Client: The target is the bacterial UPF0213 protein in the ldhD 5' region, with this sequence: MEAPSENGFYFYVLWCADQTLYTGYTVNLKQRVARHNSGQGAKYTRVPKRRPVQLLYYESFENQHDAMSAEYFFKKQSRKEKLKYLKNNGVIVTTFSH

The starting antibody Fv, numbered sequentially along each chain, is: VH: EVKLQESGPSLVKPSQTLSLTCSVTGDTIDVDKFSWIRQFPGNRLEYMGFVNDEGGTEYNPSLKSRISITRDTSKNQYYLDLNSVTTEDTAVYYCANWGLDYWGQGTTVTVSS VL: DIELTQSPATLSVTPGNSVSISCRASQSLYFKFFGDLLFWYQQKSHESPRLLIKYASQRESGIPSRFSGSGSGTDFTLSINSVETEDLAVYFCQQSRNILSTFGGGTKLEIK

Predicted structure:
Amino acid sequence: MEAPSENGFYFYVLWCADQTLYTGYTVNLKQRVARHNSGQGAKYTRVPKRRPVQLLYYESFENQHDAMSAEYFFKKQSRKEKLKYLKNNGVIVTTFSH
Amino acid sequence: EVKLQESGPSLVKPSQTLSLTCSVTGDTIDVDKFSWIRQFPGNRLEYMGFVNDEGGTEYNPSLKSRISITRDTSKNQYYLDLNSVTTEDTAVYYCANWGLDYWGQGTTVTVSS
Amino acid sequence: DIELTQSPATLSVTPGNSVSISCRASQSLYFKFFGDLLFWYQQKSHESPRLLIKYASQRESGIPSRFSGSGSGTDFTLSINSVETEDLAVYFCQQSRNILSTFGGGTKLEIK
């Protein structure tokens, strides 16, 4: 999925190289994904085997509160619930294990 | 487990600036956005504002331009500044994560001459 | 701003009996992606608030099953079945629907 380059209020989900999901919030999604892949992103993605990351999904919101609420809610879901949410939004990941 | 701890003066004189620090330790991998909340005598809770992981803030309009929430991510410290305090700012001040599921123990601040 | 009105302000109960606490919002707390953005907290004397119920009805991990939440839109209820002496506390509802959260006025639960 291509990241928008314009500023906004984005909730986003990354597919990490170790087949884990990372949930984030940002105002510049293209720049943020690049920072994750350079190892200058979040503590989670600084672990080398989690890179490269792939932008799996994002939603834009009218304000930071709504985008942060989406991030917070999604972050607390189980992997099964996260994958179900993504599927319901047209995103299917192929995994070899759980 | 993440731990939050407030620190700062317990007594501040009217018209001065109240400055508090929230120090965050433990497992911080998913905790990077923070709120300040205060509790007045009589138990009423007031949400003061937040700072997110990119430095974005939102403040309670009732605090107008008196409030500033800032951060030093290299120290895992988050700061509250409240200008021009009055006795009505006497409260217990809490820091918490943005989702309000982790709270500090609170620090009592009395505004008195 | 969204006002939250809790009632009653004080409850007195004999251990083993059940209580309900009401929280009414001045406008709907529903957000189509996450449901009702209404949360319940317990605060014991000299402690910080502790999250009990999230999204109106979802019990936080580690919270005893005697606590439950219900309601939707503007009307919400915290229920405590078979109250125990350790449940002596002030209970708050909190909303996260708007940019700035607000809290209810609190309900003191006293044990007879």

Consultant: Nothing here is measured: the structures are computed, and each effect is judged by a prediction model's interface score.

Client: The first step changes heavy-chain isoleucine 29 to phenylalanine and light-chain serine 96 to threonine. What happens?

Consultant: Ile29 rests against target Lys43 and Tyr44, and Ser96 hydrogen-bonds through its backbone to target His65. The pair leaves the score about level, so neither is kept. Both replacements preserve those contacts.

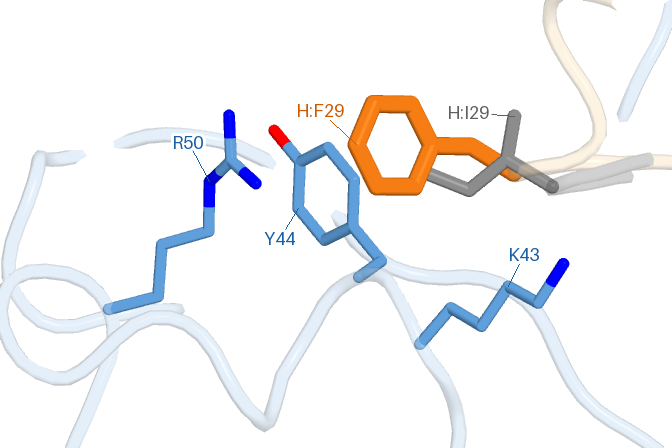
Heavy-chain isoleucine 29 to phenylalanine beside target Lys43, Tyr44 and Arg50, with the old side chain gray, the new one orange and the target blue. The close-ups each come from a single predicted structure, whose polar contacts are dashed; a bond that most other predictions lack is treated as absent in the text.

Client: What about heavy-chain isoleucine 29 to aspartate?

Consultant: From the same contacts with target Lys43 and Tyr44, the modelled interface holds steady, and isoleucine stays. Aspartate touches only Lys43, suggesting that hydrophobic bulk matters little here.

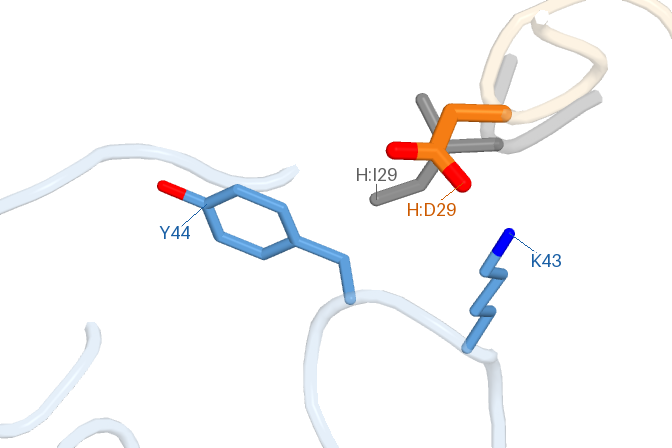
Heavy-chain isoleucine 29 to aspartate, with target Lys43 and Tyr44.

Client: And light-chain serine 96 to glycine?

Consultant: Serine's contact is that backbone bond to target His65. The score hardly moves, and the mutation is dropped. Glycine makes the same bond, which needs no side chain.

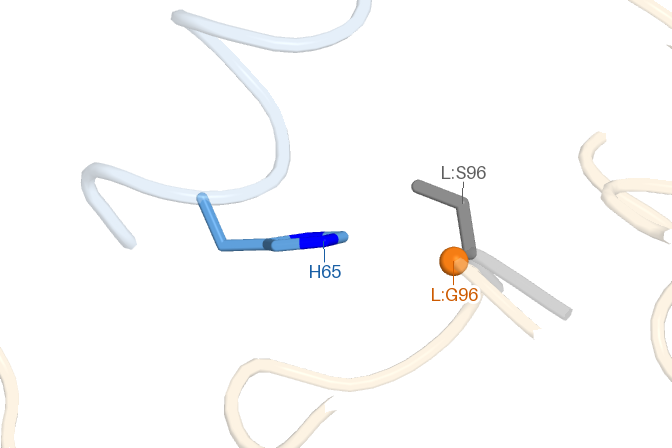
Light-chain serine 96 to glycine, with target His65.

Client: Next is light-chain phenylalanine 34 to histidine.

Consultant: This CDR-L1 ring lies against target Ser69, Ala70 and Phe73. The modelled interface improves, making this the working design. Histidine still meets Ser69 and Phe73 and adds a hydrogen bond to Ser69, while light-chain Phe33 gains contacts with target Phe11, Ala70 and Phe73. A smaller, polar ring may better suit this partly polar patch.

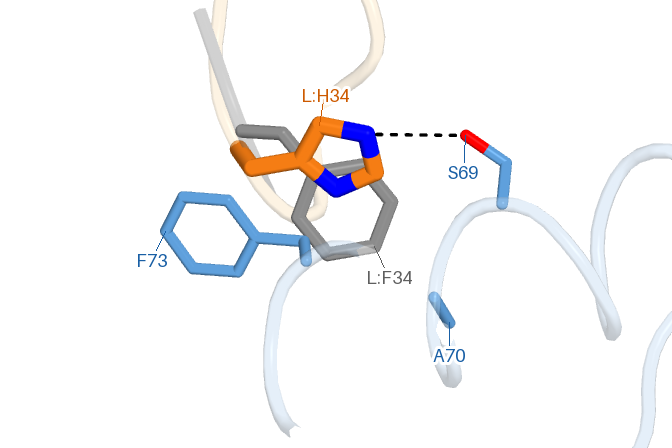
Light-chain phenylalanine 34 to histidine, with target Ser69, Ala70 and Phe73.

Client: How does heavy-chain lysine 33 to isoleucine fare?

Consultant: Lys33 touches target Tyr25 and Met68 and forms a salt bridge with Glu71, though it sits near the like-charged Lys75. The variant is far inferior by the score and is discarded. Isoleucine retains only Met68. Heavy-chain Asp53 loses its bridge to target Arg32 and ends up near Glu71, and heavy-chain Thr57 loses its backbone bond to target Gln64. Lysine's positive charge probably holds this acidic neighbourhood together.

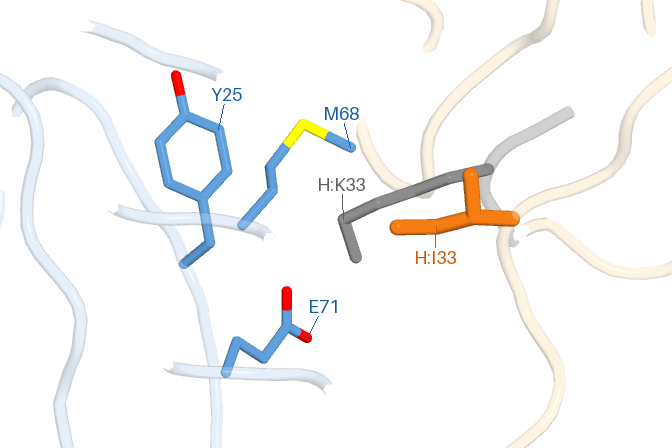
Heavy-chain lysine 33 to isoleucine, with target Tyr25, Met68 and Glu71.

Client: What of heavy-chain threonine 28 to histidine?

Consultant: Thr28 hydrogen-bonds to target Lys43. The result is essentially a tie, so threonine remains. Histidine supplies the same bond and apparently serves equally well.

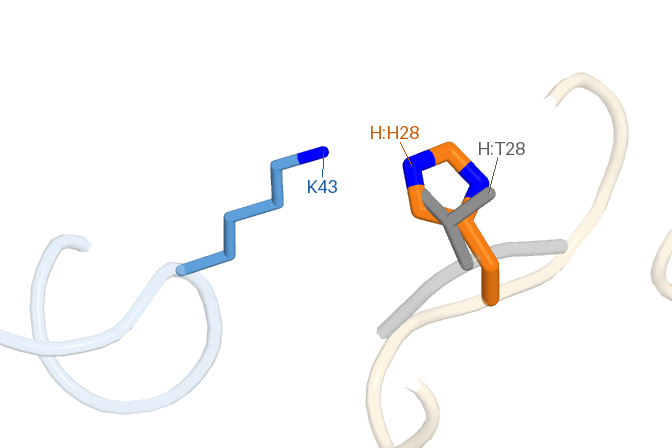
Heavy-chain threonine 28 to histidine, with target Lys43.

Client: Suppose heavy-chain isoleucine 29 to aspartate comes with heavy-chain phenylalanine 50 to leucine?

Consultant: Ile29 lies on target Lys43 and Tyr44, and Phe50, in CDR-H2, on target Gln64 and Met68. The modelled interface deteriorates, and neither is adopted. Asp29 only grazes its neighbours, Leu50 reaches just Met68, and the bond from heavy-chain Thr57 to Gln64 disappears. Aspartate alone was neutral earlier, so leucine is the likelier cause, though this step doesn't isolate it.

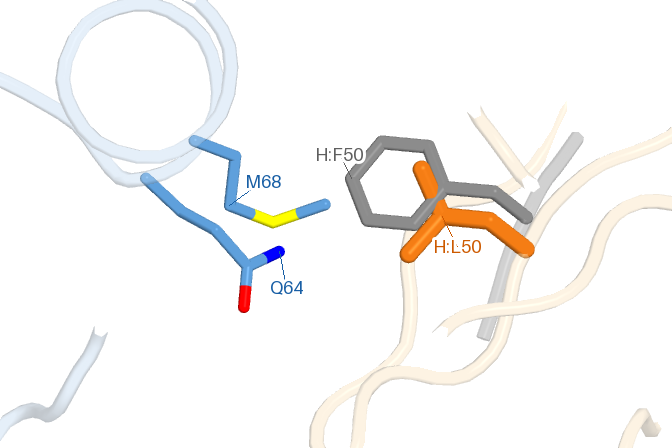
Heavy-chain phenylalanine 50 to leucine, with target Gln64 and Met68.

Client: Then heavy-chain glycine 99 to glutamine?

Consultant: This CDR-H3 glycine just brushes target Tyr72. By the score, the mutant is much inferior, so glycine stays. Glutamine presses against Tyr72, but heavy-chain Trp98 loses that ring and heavy-chain Asp101 loses its salt bridge to target Lys76. The added side chain seems to displace more useful contacts.

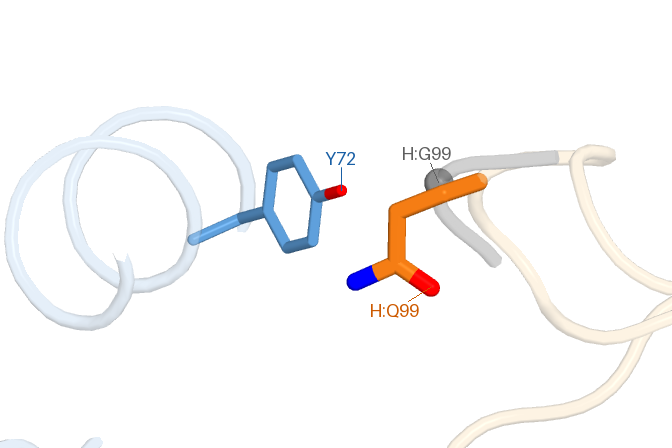
Heavy-chain glycine 99 to glutamine, with target Tyr72.

Client: What comes of light-chain phenylalanine 33 to glycine?

Consultant: Phe33 contacts target Phe11, Glu59, Ala70, Phe73 and Tyr85. The glycine version is superior by the score and becomes the working design. Gly33 scarcely reaches Phe73, while light-chain His34 gains Ala70 and gives up its hydrogen bond to target Ser69. The contacts don't explain the gain; perhaps a more flexible loop settles better.

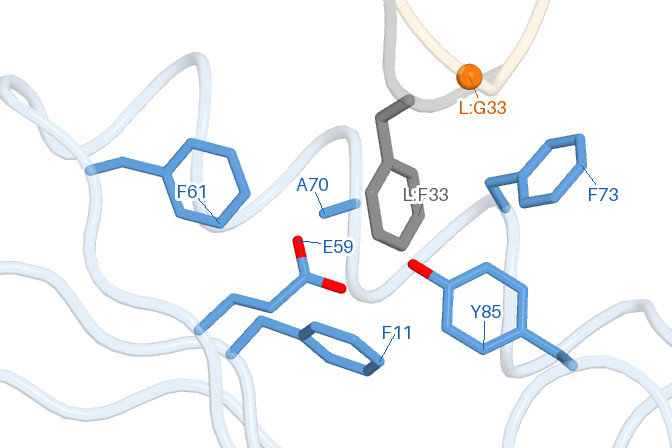
Light-chain phenylalanine 33 to glycine, with target Phe11, Glu59, Phe61, Ala70, Phe73 and Tyr85.

Client: And heavy-chain phenylalanine 50 to methionine?

Consultant: The ring spans target Gln64 and Met68. The modelled interface deteriorates sharply, and phenylalanine is retained. Like leucine, methionine keeps only Met68, and heavy-chain Thr57 again loses its bond to Gln64. Heavy-chain Thr28 and Ile29 also leave target Lys43. Hydrophobicity alone seems insufficient; the flat ring probably supports the contacts around Gln64.

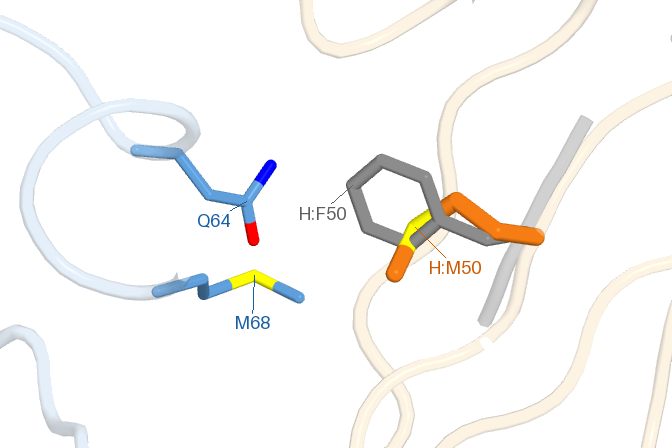
Heavy-chain phenylalanine 50 to methionine, with target Gln64 and Met68.

Client: How about light-chain phenylalanine 31 to tyrosine?

Consultant: Phe31 sits against target Asp66. Tyrosine is inferior by the score and is set aside. It keeps that contact, but its hydroxyl gains no hydrogen bond, and heavy-chain Ile29 and Asn76 lose their hold on target Lys43. The local contacts offer no clear reason.

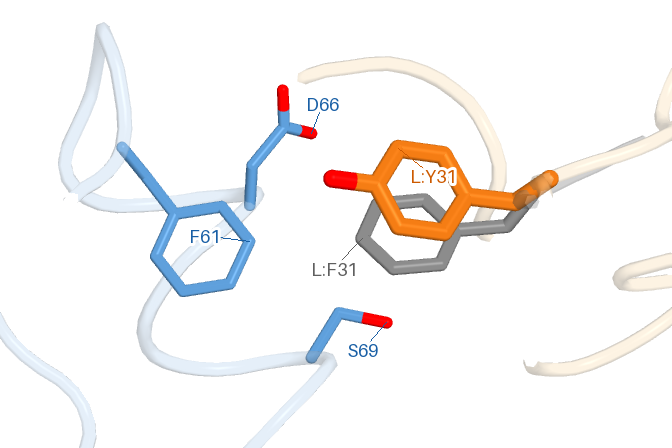
Light-chain phenylalanine 31 to tyrosine, with target Phe61, Asp66 and Ser69.

Client: What if heavy-chain isoleucine 29 to aspartate accompanies light-chain isoleucine 99 to serine?

Consultant: Ile29 touches target Lys43 and Tyr44, while Ile99, in CDR-L3, now makes only glancing contact with target His65. Together the mutations improve the modelled interface, and both enter the working design. Asp29 rests on Tyr44, and Ser99 sits against His65. A smaller residue may let that loop approach more closely, but serine never appears alone, so the credit stays with the pair.

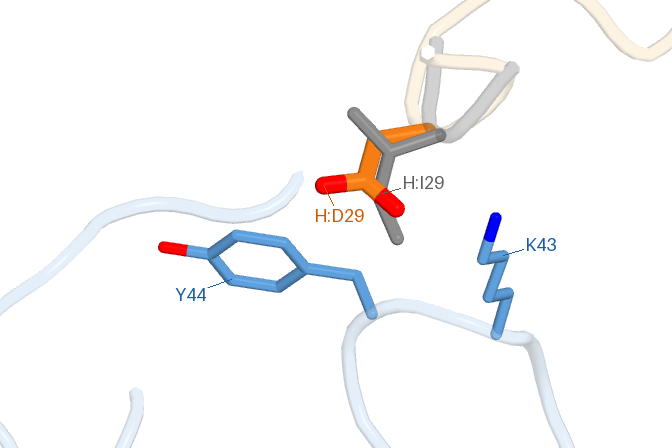
Heavy-chain isoleucine 29 to aspartate, with target Lys43 and Tyr44.

Client: Now take heavy-chain lysine 33 to isoleucine with heavy-chain aspartate 101 to glutamine.

Consultant: Lys33 bridges to target Glu71 and touches Tyr25 and Met68; Asp101 hydrogen-bonds to target Tyr72 and bridges to Lys76. The combination is inferior by the score, and both originals stay. Ile33 again keeps only Met68, while Gln101 hydrogen-bonds to Tyr72 and Lys76. Losing both salt bridges plausibly hurts, but glutamine's own effect is unresolved.

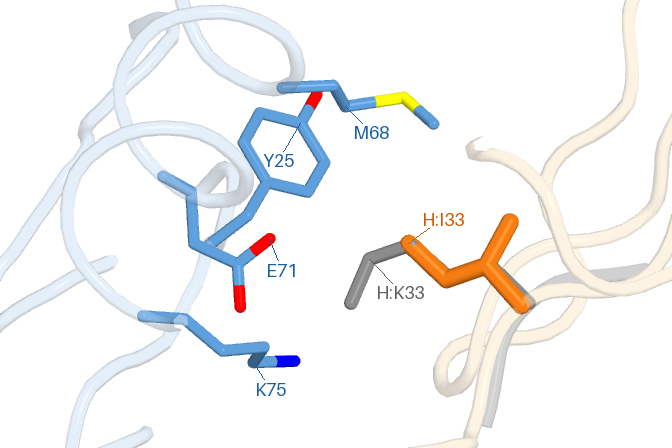
Heavy-chain lysine 33 to isoleucine, with target Tyr25, Met68, Glu71 and Lys75.

Client: What does heavy-chain tryptophan 98 to phenylalanine do?

Consultant: Trp98 lies along a target helix, touching His65, Met68, Ser69 and Tyr72. The score is about unchanged, and the working design keeps tryptophan. Phenylalanine covers only His65 and Met68, which may be the contacts that matter most for this ring.

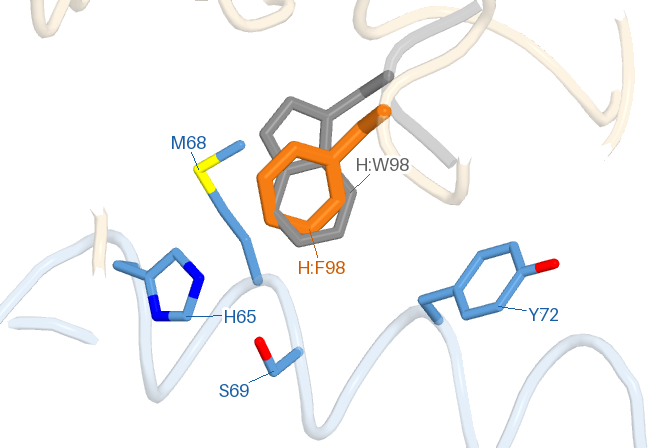
Heavy-chain tryptophan 98 to phenylalanine, with target His65, Met68, Ser69 and Tyr72.

Client: And heavy-chain glycine 56 to leucine?

Consultant: Gly56 sits at the edge of contact with target Gln64. The modelled interface deteriorates, so leucine is rejected. It merely skims target Val27 and Gln64, while heavy-chain Glu54, Thr57 and Thr28 lose hydrogen bonds to target Val27, Gln64 and Lys43, respectively. CDR-H2 may need glycine's backbone freedom here.

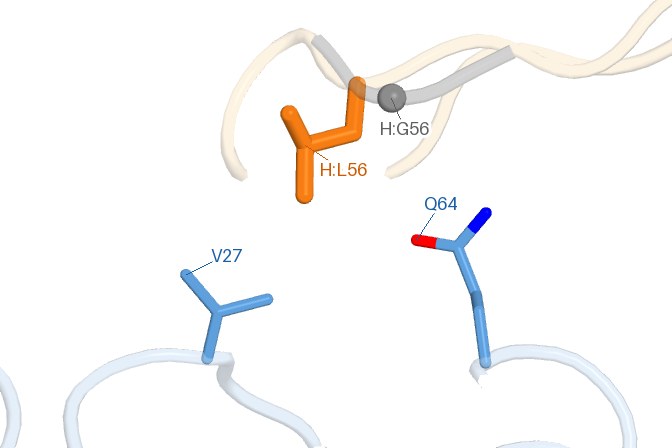
Heavy-chain glycine 56 to leucine, with target Val27 and Gln64.

Client: Which design is best overall?

Consultant: The one carrying heavy-chain Asp29 and light-chain Gly33, His34 and Ser99. It is far superior to the start by the score, and its interface is confidently predicted, though real binding remains unknown.

Its sequence is: VH: EVKLQESGPSLVKPSQTLSLTCSVTGDTDDVDKFSWIRQFPGNRLEYMGFVNDEGGTEYNPSLKSRISITRDTSKNQYYLDLNSVTTEDTAVYYCANWGLDYWGQGTTVTVSS VL: DIELTQSPATLSVTPGNSVSISCRASQSLYFKGHGDLLFWYQQKSHESPRLLIKYASQRESGIPSRFSGSGSGTDFTLSINSVETEDLAVYFCQQSRNSLSTFGGGTKLEIK

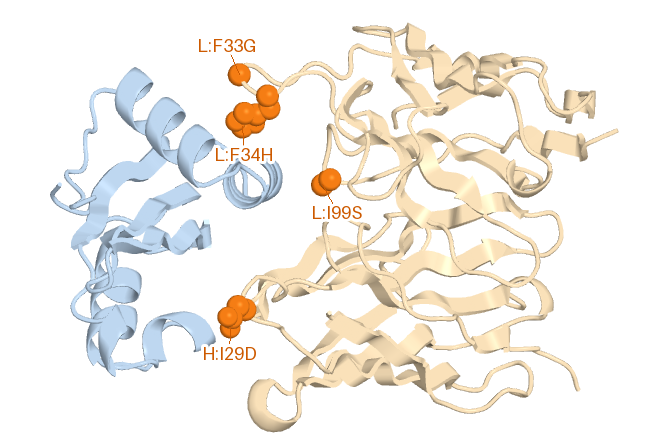
The final complex, with the target pale blue, the binder pale orange and side chains that differ from the start as orange spheres.

Client: So what does this target want from a binder?

Consultant: The predictions favor a binder built around the target's helical stretch from Gln64 to Lys76. On the heavy chain, that means lysine at 33 for target Glu71, phenylalanine at 50 over Gln64 and Met68, and an aromatic ring at 98 against His65 and Met68. Heavy-chain Asp53 and Glu54 complement target Arg32, and heavy-chain Asp101 complements Lys76. The backbone bond from heavy-chain Thr57 to target Gln64 looks worth protecting, since every variant that loses it is inferior.

On the light chain, they favor glycine at 33, histidine at 34 against target Ala70 and Phe73, and serine at 99 beside target His65, the last supported only together with heavy-chain Asp29. Light-chain Arg97 pairs with target Asp66. Heavy-chain positions 28 and 29 and light-chain position 96 appear tolerant.

The predictions argue against bulk at heavy-chain glycines 56 and 99, an aliphatic residue at heavy-chain 33 or 50, and tyrosine at light-chain 31. Extra contact is no guarantee of a better modelled interface, especially when it disturbs existing salt bridges and hydrogen bonds.